Client: The target is the MMS19 nucleotide excision repair protein from Cunninghamellaceae, possibly one domain of it: MATTEAPEVIADNVQSLIPALLKLLEPEEKNAMNVRIATLKCLAQFPSSVSRDVLLPYAVYVTKQLGRTLDDKKRLVRKEAVDCRGKWFTITA
The starting design is a nanobody, with residues counted straight along the chain: QVQLVESGGGLVQSGDSLRLSCTASGRTDRIAYMGWYRQAPGKRRELVADIYTFGLAEYADSVKGRFTISRDNTKDTVYLQMNSLKPEDTAVYYCNAEDYRLRVNYWGKGTQVTVSS

The predicted pose of the binder on its target:
């Protein structure tokens, strides 16, 4: 999944896109480390690419789900999860 | 602040169904999600199911396919339909809600569900 898609495409599809991205991080999906890192980097782009008003209803959901990724087996994934979660916290700050 | 009142718990036999409800009152306009946790004696409180205001529902693996959470936004009420109950589902079930602005979680007093063999 590409983080270079136009911001308005991301904004128009937030309701379906955010849950789909978070699903890729679930341990049951068994996705490779680089897929999990790319997913987190994609999610981390939302606060700077999509208006706050659009993201606000999802912010708690995203930060709650990312809390689970802080327990990921791989240190690099945990580091990306901390960064991503931090950016999303700015939405409700 | 938000007050949560649960109802619908009880004693049932394995294989039976129960429906729990939880009604929120007070400052309900900023609730991000409502849901259910449960705590069995000697165990940590665990998520059972939650539902977000945008309609997404999430379930613990142990209850998928058996439990269904639903929301009636006109009454600030969520329901947990529990089918095919097992003794392992025995616990106090707590309603939970989070205010997304204050980032505070609210909890009900809990309702006991007991499933006998």
């Amino acid at each position: 999944m590409a983080t270079t898609e136009a911001p308005e495409v991301i904004a128009d599809n937030v309701q379906s896109l955010i849950p789909a991205l978070l699903k890729l991080l679930e341990p049951e999906e068994k996705n490779a480390m680089n897929v999990r890192i790319a997913t987190l980097k994609c999610l981390a782009q939302f606060p700077s690419s999509v208006s706050r008003d659009v993201l606000l209803p999802y912010a708690v959901y995203v930060t709650k789900q990312l809390g689970r990724t802080l327990d990921d087996k791989k240190r690099l994934v945990r580091k990306e999860a901390v960064d991503c979660r931090g950016k999303w916290f700015t939405i409700t700050a | 602040q938000v007050q949560l009142v649960e109802s619908g718990g009880g004693l049932v036999q394995s294989g039976d169904s129960l429906r729990l409800s939880c009604t929120a009152s007070g400052r309900t306009d900023r609730i991000a999600y409502m849901g259910w946790y449960r705590q069995a004696p000697g165990k940590r409180r665990e998520l059972v199911a939650d539902i977000y205001t945008f309609g997404l529902a999430e379930y613990a693996d142990s209850v998928k396919g058996r439990f269904t959470i639903s929301r009636d936004n006109t009454k600030d009420t969520v329901y947990l339909q529990m089918n095919s109950l097992k003794p392992e589902d025995t616990a106090v079930y707590y309603c939970n809600a989070e205010d997304y602005r204050l980032r505070v979680n609210y909890w009900g007093k809990g309702t006991q569900v007991t499933v006998s063999s």
Everything discussed here, structures and outcomes alike, is a computational prediction; no assay has measured any of it.

Client: Take Glu58Gln + Tyr100Phe first. Glu58, in CDR2, hydrogen-bonds to the target's Gln65, and Tyr100, in CDR3, rests against the target's Leu56. What happens when both change?

Consultant: The pair is less likely to bind, by the model, so the starting design remains the reference. Neither new side chain settles into a placement that can be trusted. Gln58 gives up a negative charge and Phe100 gives up a hydroxyl, so lost polarity may matter, but the two effects can't be separated here.

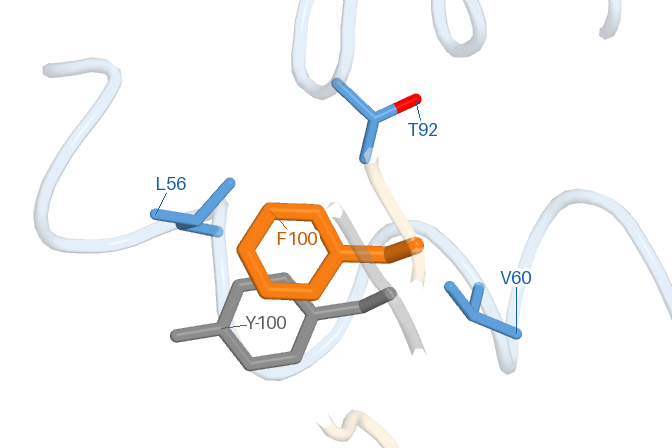
Close-up of Tyr100Phe, with the old side chain in gray, the new one in orange and the target's Leu56, Val60 and Thr92 in blue. Only one of the repeated predictions is pictured each time, with dashes for its possible hydrogen bonds; the discussion ignores those that don't recur across predictions.

Client: What about Tyr100Gln alone? The tyrosine's partner is again the target's Leu56.

Consultant: This design is more likely to bind, by the model, and Gln100 enters the reference. The glutamine still lies against the target's Leu56. Around it, the binder's Phe54 gains the target's Pro57, and Arg103 gains contact with Val60 and a hydrogen bond to Thr63, while Asp50 loses its salt bridge with Lys64. A plausible reading is that position 100 tolerates losing the ring as long as the side chain stays polar.

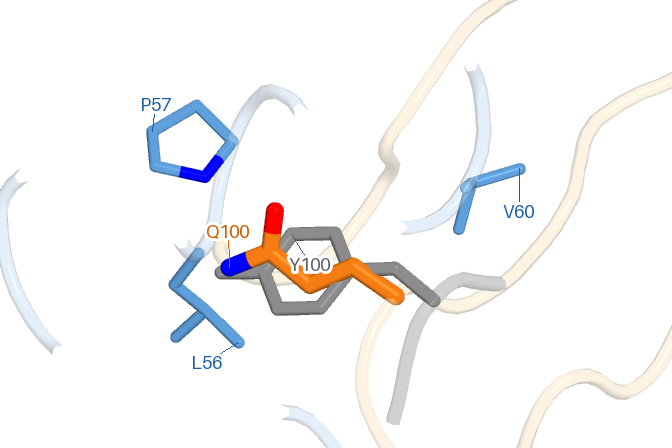
Close-up of Tyr100Gln with the target's Leu56, Pro57 and Val60.

Client: Next, two tryptophans: Tyr33Trp + Arg103Trp. Tyr33, in CDR1, contacts the target's Val60 and Lys64. Arg103, in CDR3, lies against Val60 and Thr92 and hydrogen-bonds to Thr63.

Consultant: That combination is computed to be strongly unfavorable, and the reference keeps Tyr33 and Arg103. The model can't place either tryptophan with confidence. Two larger side chains arrive together and a positive charge disappears, so crowding and lost polarity are both possible causes; the design doesn't say which.

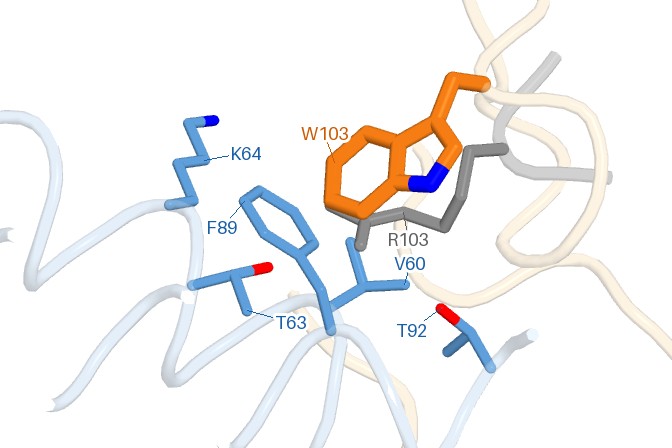
Close-up of Arg103Trp with the target's Val60, Thr63, Lys64, Phe89 and Thr92.

Client: Suppose only the CDR1 position changes, Tyr33Ile, given that the tyrosine touches the target's Val60 and Lys64?

Consultant: It is less likely to bind, by the model, and Tyr33 stays. The isoleucine reaches the same two target residues, so the direct contacts don't show the problem. Elsewhere the binder's Glu98 picks up a salt bridge with Lys64, but Phe54 loses Pro57, Glu58 loses its hydrogen bond to Gln65, and Arg103 loses Val60. The missing aromatic ring may be what this site notices.

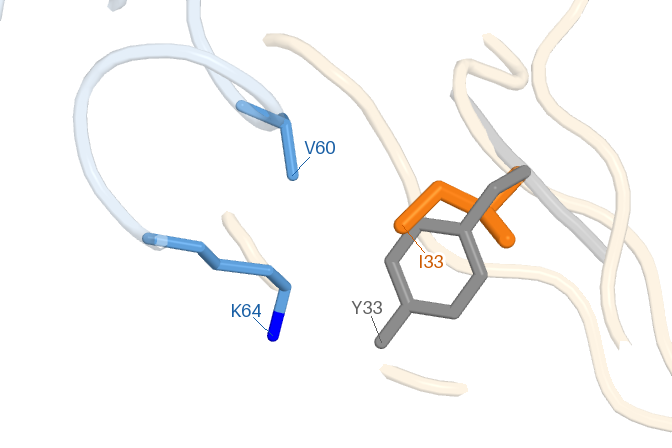
Close-up of Tyr33Ile with the target's Val60 and Lys64.

Client: Now a triple: Ile31Leu + Arg101Ile + Asn105Gln. Ile31 in CDR1 and Asn105 in CDR3 have no steady contact with the target, while Arg101 in CDR3 sits near the target's Arg52, positive beside positive.

Consultant: The triple is computed to be favorable, and all three substitutions join the reference. Ile101 now lies against the target's Leu56, while Leu31 and Gln105 still make no steady contact. Swapping a repelled charge for a greasy side chain beside a leucine is a sensible explanation, though the three changes came together and none can be credited alone.

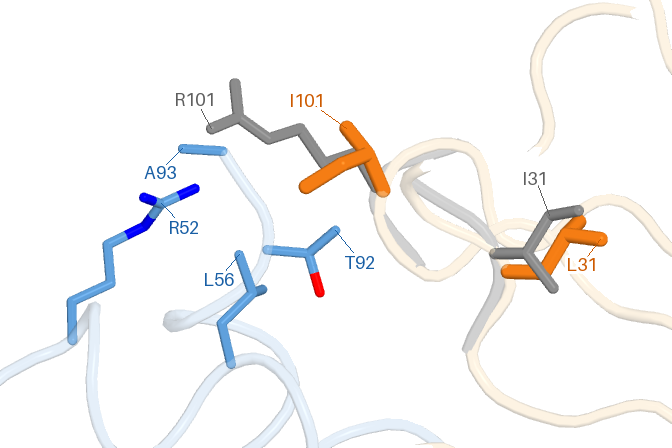
Close-up of Arg101Ile and Ile31Leu with the target's Arg52, Leu56, Thr92 and Ala93.

Client: In CDR2, consider Phe54Tyr. The phenylalanine lies among the target's Pro57, Tyr58 and Tyr61, and its backbone hydrogen-bonds to Gln15.

Consultant: By the model, this design is far less likely to bind, so Phe54 remains. Tyr54 keeps only the target's Tyr58; Pro57, Tyr61 and the backbone hydrogen bond to Gln15 all drop away. Arg103 does gain Thr92. The ring is still there, so the added hydroxyl, a polar group in a mostly hydrophobic spot, is the likely difficulty.

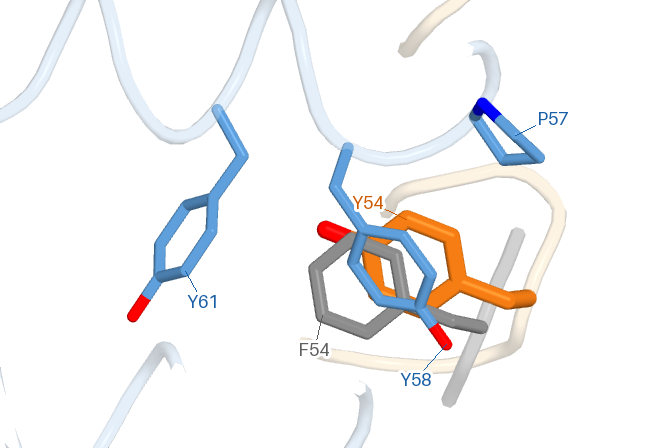
Close-up of Phe54Tyr with the target's Pro57, Tyr58 and Tyr61.

Client: And Tyr33Val + Glu98Tyr? Tyr33 touches the target's Val60 and Lys64, and Glu98, in CDR3, touches Val60.

Consultant: Less likely to bind, by the model; neither substitution is kept. Val33 has only a slight touch on the target's Val60, while Tyr98 still contacts that residue. Some bonds appear: Glu58 to Lys64, the Gln100 side chain to the backbone of Leu56, and Arg103 to Thr92. Others vanish: Phe54's backbone bond to Gln15, Glu58's bond to Gln65, and Ile101's contact with Leu56. Valine is smaller than tyrosine and has no ring, which may explain its weak touch, but the overall result belongs to the pair.

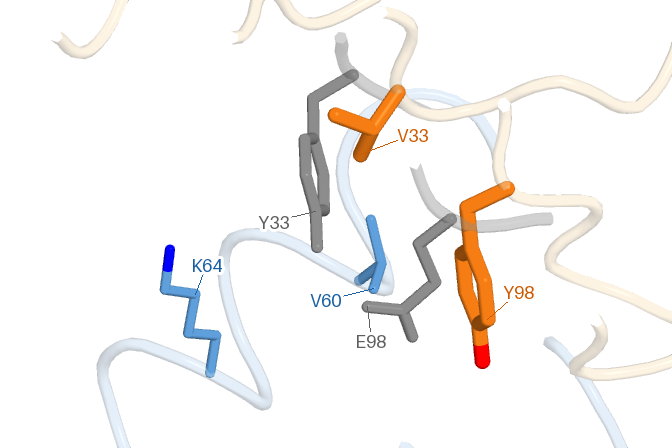
Close-up of Tyr33Val and Glu98Tyr with the target's Val60 and Lys64.

Client: Tyr52, also in CDR2, lies against the target's Tyr61. What does Tyr52Val do?

Consultant: The substitution is computed to be highly unfavorable, and the reference keeps its tyrosine. The model finds no dependable position for Val52. A small side chain without a ring probably can't replace one aromatic residue resting on another.

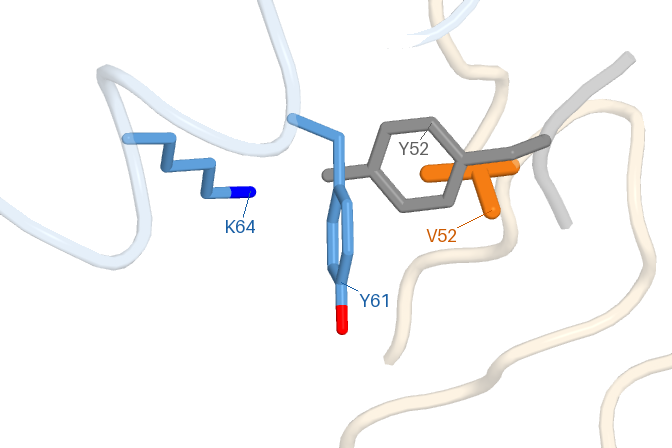
Close-up of Tyr52Val with the target's Tyr61 and Lys64.

Client: Then Glu58His + Arg103Met. Glu58 hydrogen-bonds to the target's Gln65; Arg103 touches Val60 and hydrogen-bonds to Thr63.

Consultant: This one is much less likely to bind, by the model, and both original residues stay. Yet contacts are not scarce: His58 moves onto the target's Tyr61, and Met103 touches Ala59, Val60, Thr63, Phe89 and Thr92. What is gone is both hydrogen bonds. The loss of polar pairing may outweigh the extra hydrophobic contact, although the design can't say which position costs more.

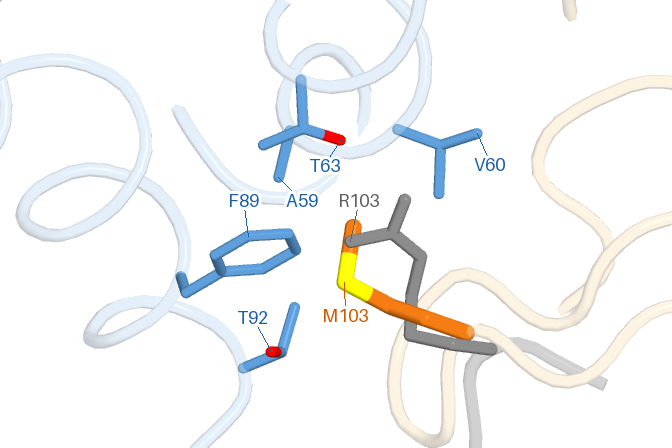
Close-up of Arg103Met with the target's Ala59, Val60, Thr63, Phe89 and Thr92.

Client: Two more CDR2 positions: Thr53Ser + Ala57Ile. Thr53 only grazes the target's Pro57, and Ala57 has no steady contact with the target.

Consultant: More likely to bind, by the model, so Ser53 and Ile57 both enter the reference. The contacts barely explain it: Ser53 grazes Pro57 just as the threonine did, Ile57 still has no steady partner, and Tyr33 even loses Lys64. Any benefit may be indirect, and it can't be assigned to one substitution.

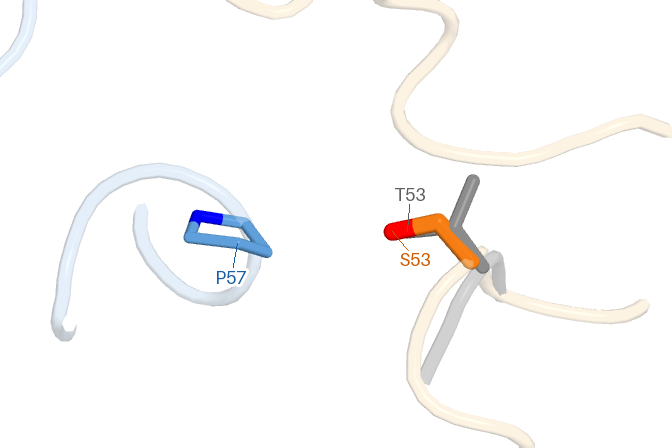
Close-up of Thr53Ser with the target's Pro57.

Client: Back to position 54, with Phe54Met. In the current reference the phenylalanine contacts the target's Tyr58 and Tyr61, and its backbone bonds to Gln15.

Consultant: This design is computed to be about as favorable as the reference, which therefore stays unchanged. Met54 keeps all three of those interactions. Tyr33 regains Lys64 and Asp50 regains a salt bridge with it, while the binder's Asp61 comes near the target's Glu28, negative facing negative. Methionine is also large and hydrophobic, which probably lets it stand in for the ring.

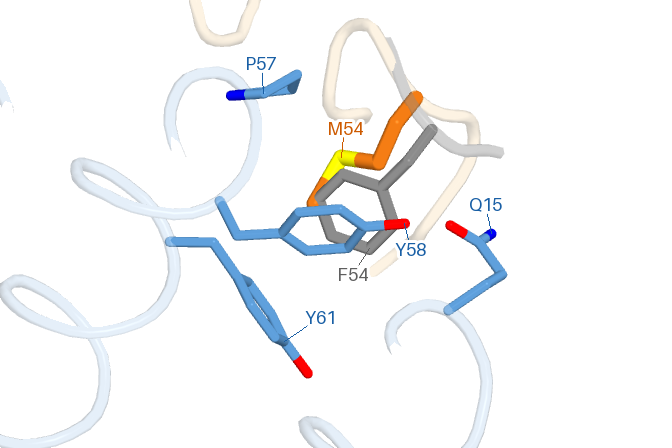
Close-up of Phe54Met with the target's Gln15, Pro57, Tyr58 and Tyr61.

Client: Another triple: Tyr33Gln + Ser53Ile + Arg103Leu. Tyr33 touches the target's Val60, Ser53 grazes Pro57, and Arg103 touches Val60 and Thr92 and hydrogen-bonds to Thr63.

Consultant: By the model, the triple is far less likely to bind, and none of it is carried forward. All three new side chains lack a reliable placement. It removes an aromatic ring and a positive charge at once, and either loss could contribute; nothing here isolates one.

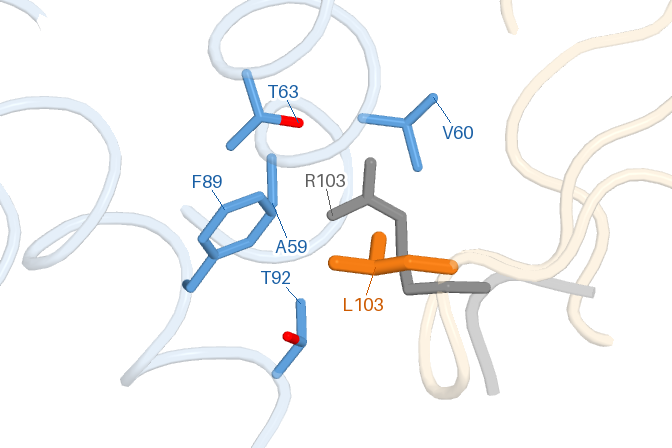
Close-up of Arg103Leu with the target's Ala59, Val60, Thr63, Phe89 and Thr92.

Client: Could a long, charged side chain serve at position 52? The substitution is Tyr52Arg, and the tyrosine's partner is the target's Tyr61.

Consultant: It is computed to be strongly unfavorable, so Tyr52 holds its place. Arg52 has no confident position against the target. Arginine has the length but brings a positive charge and no aromatic ring, which likely suits the target's Tyr61 poorly.

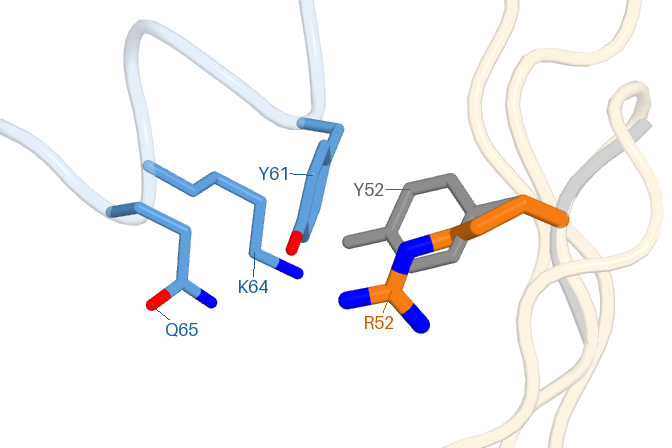
Close-up of Tyr52Arg, the variant laid onto the earlier design's pose, with the target's Tyr61, Lys64 and Gln65.

Client: What about Tyr33Gly + Phe54Leu + Ile101Leu? Tyr33 touches the target's Val60; Phe54 touches Tyr58 and Tyr61, with its backbone bonded to Gln15; Ile101 touches Leu56.

Consultant: Much less likely to bind, by the model, and the reference is untouched. None of the three replacements is placed with confidence. Glycine has no side chain to offer Val60, which is a reasonable suspect, but the leucines changed at the same time and share the doubt.

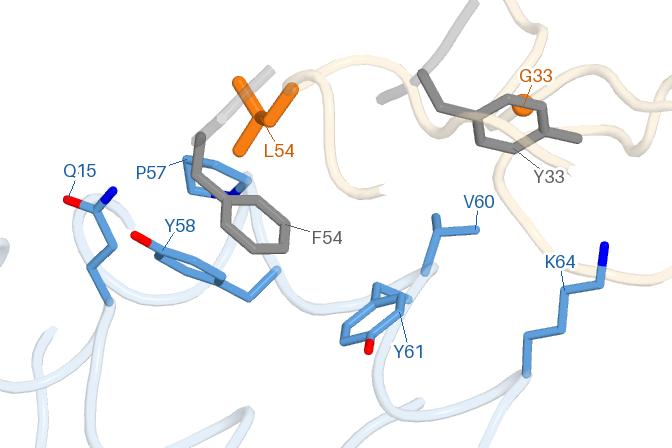
Close-up of Phe54Leu and Tyr33Gly with the target's Gln15, Pro57, Tyr58, Val60, Tyr61 and Lys64.

Client: Glu98Tyr appeared earlier with a partner. How does it fare alone, starting from a glutamate that touches the target's Val60?

Consultant: On its own it is computed to be far less favorable than the reference, and Glu98 stays. Tyr98 still touches Val60, and Glu58 gains a salt bridge with Lys64. However, Arg103 loses both Val60 and its hydrogen bond to Thr63. Replacing a negative charge with a bulky ring may disturb the neighboring part of CDR3.

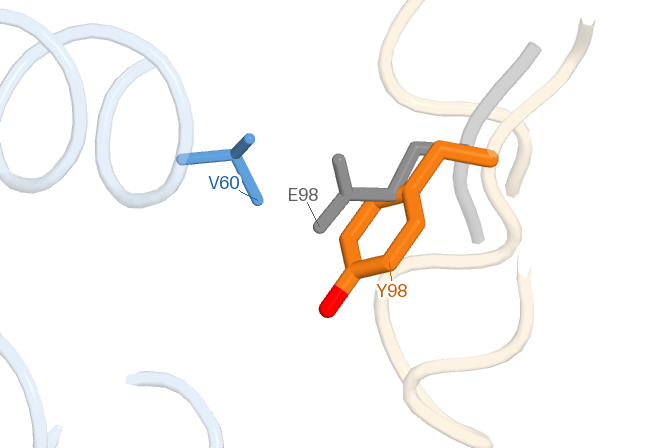
Close-up of Glu98Tyr with the target's Val60.

Client: Then Tyr52Ile + Phe54Ile + Ile101Thr. Tyr52 touches the target's Tyr61; Phe54 touches Tyr58 and Tyr61 and bonds to Gln15 through its backbone; Ile101 touches Leu56.

Consultant: The model rates this design far less likely to bind, and all three residues are retained. No new side chain finds a clear position. Two aromatic rings go at once, which probably hurts beside the target's tyrosines, though the share owed to each substitution is unknown.

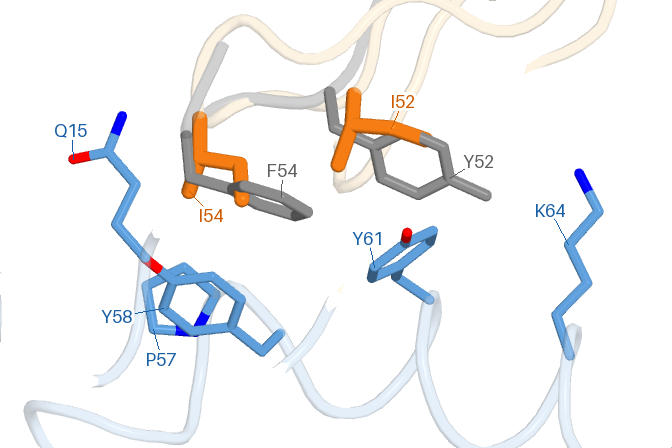
Close-up of Phe54Ile and Tyr52Ile with the target's Gln15, Pro57, Tyr58, Tyr61 and Lys64.

Client: And Tyr52Arg + Phe54Leu + Ile101Val, at the same three positions with the same starting contacts?

Consultant: Computed to be strongly unfavorable again, with nothing carried forward. The model places none of the three reliably. Tyr52Arg was already harmful alone, so it may account for much of this; what the leucine and valine add remains open.

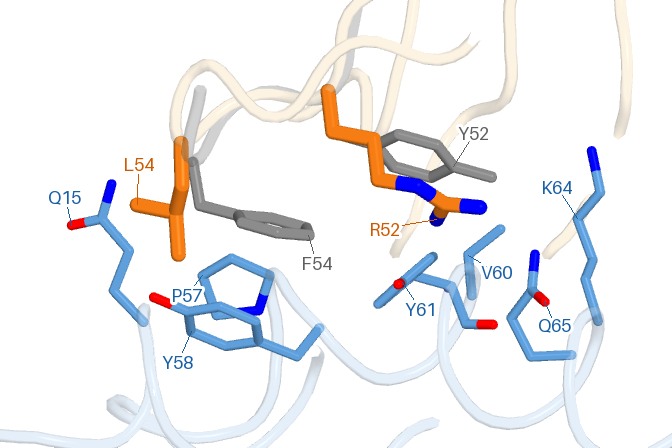
Close-up of Phe54Leu and Tyr52Arg, the variant laid onto the earlier design's pose, with the target's Gln15, Pro57, Tyr58, Val60, Tyr61, Lys64 and Gln65.

Client: Which design stands as the best overall?

Consultant: The one reached with Thr53Ser + Ala57Ile, which also carries Tyr100Gln, Ile31Leu, Arg101Ile and Asn105Gln. It is far more likely to bind than the starting design, by the model, with moderate confidence in its interface: QVQLVESGGGLVQSGDSLRLSCTASGRTDRLAYMGWYRQAPGKRRELVADIYSFGLIEYADSVKGRFTISRDNTKDTVYLQMNSLKPEDTAVYYCNAEDQILRVQYWGKGTQVTVSS

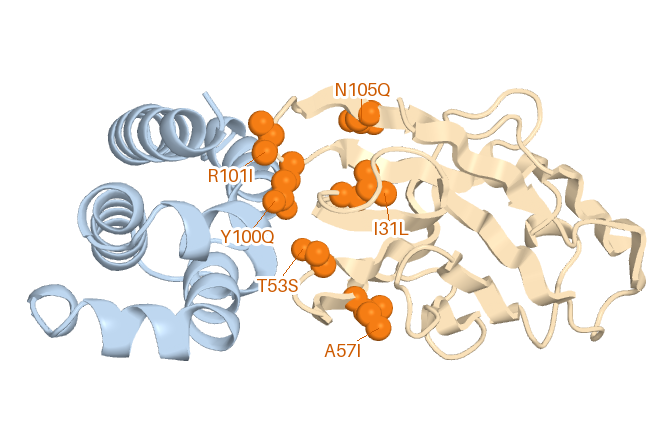
The whole final complex, with the target in pale blue, the binder in pale orange and the side chains that differ from the start as orange spheres.

Client: So what does this target want from a binder?

Consultant: The predictions favor a hydrophobic, partly aromatic CDR2 against the target's Tyr58 and Tyr61. Position 52 wants tyrosine: valine and arginine each fail alone. Position 54 wants a large hydrophobic side chain; phenylalanine and methionine serve about equally, tyrosine does not, and leucine and isoleucine were tried only in company.

In CDR1, tyrosine at 33 is favored beside Val60. Isoleucine is worse alone, and every other replacement there came with partners and also lost ground.

In CDR3, keep glutamate at 98, since tyrosine is harmful alone. Glutamine suits position 100 next to the target's Leu56. Isoleucine at 101 looks sensible beside that same leucine and away from a clash of charges with Arg52, but it arrived with two other substitutions. Arginine at 103, reaching Val60, Thr63 and Thr92, and glutamate at 58, bonded to Gln65, are best left alone, with less certainty because their replacements were never tested singly.

Avoid judging a design by contact alone: Met103 touched more of the target in a design that fared far worse. Nor should salt bridges to the target's Lys64 be chased for their own sake. They came and went without tracking the predicted gains.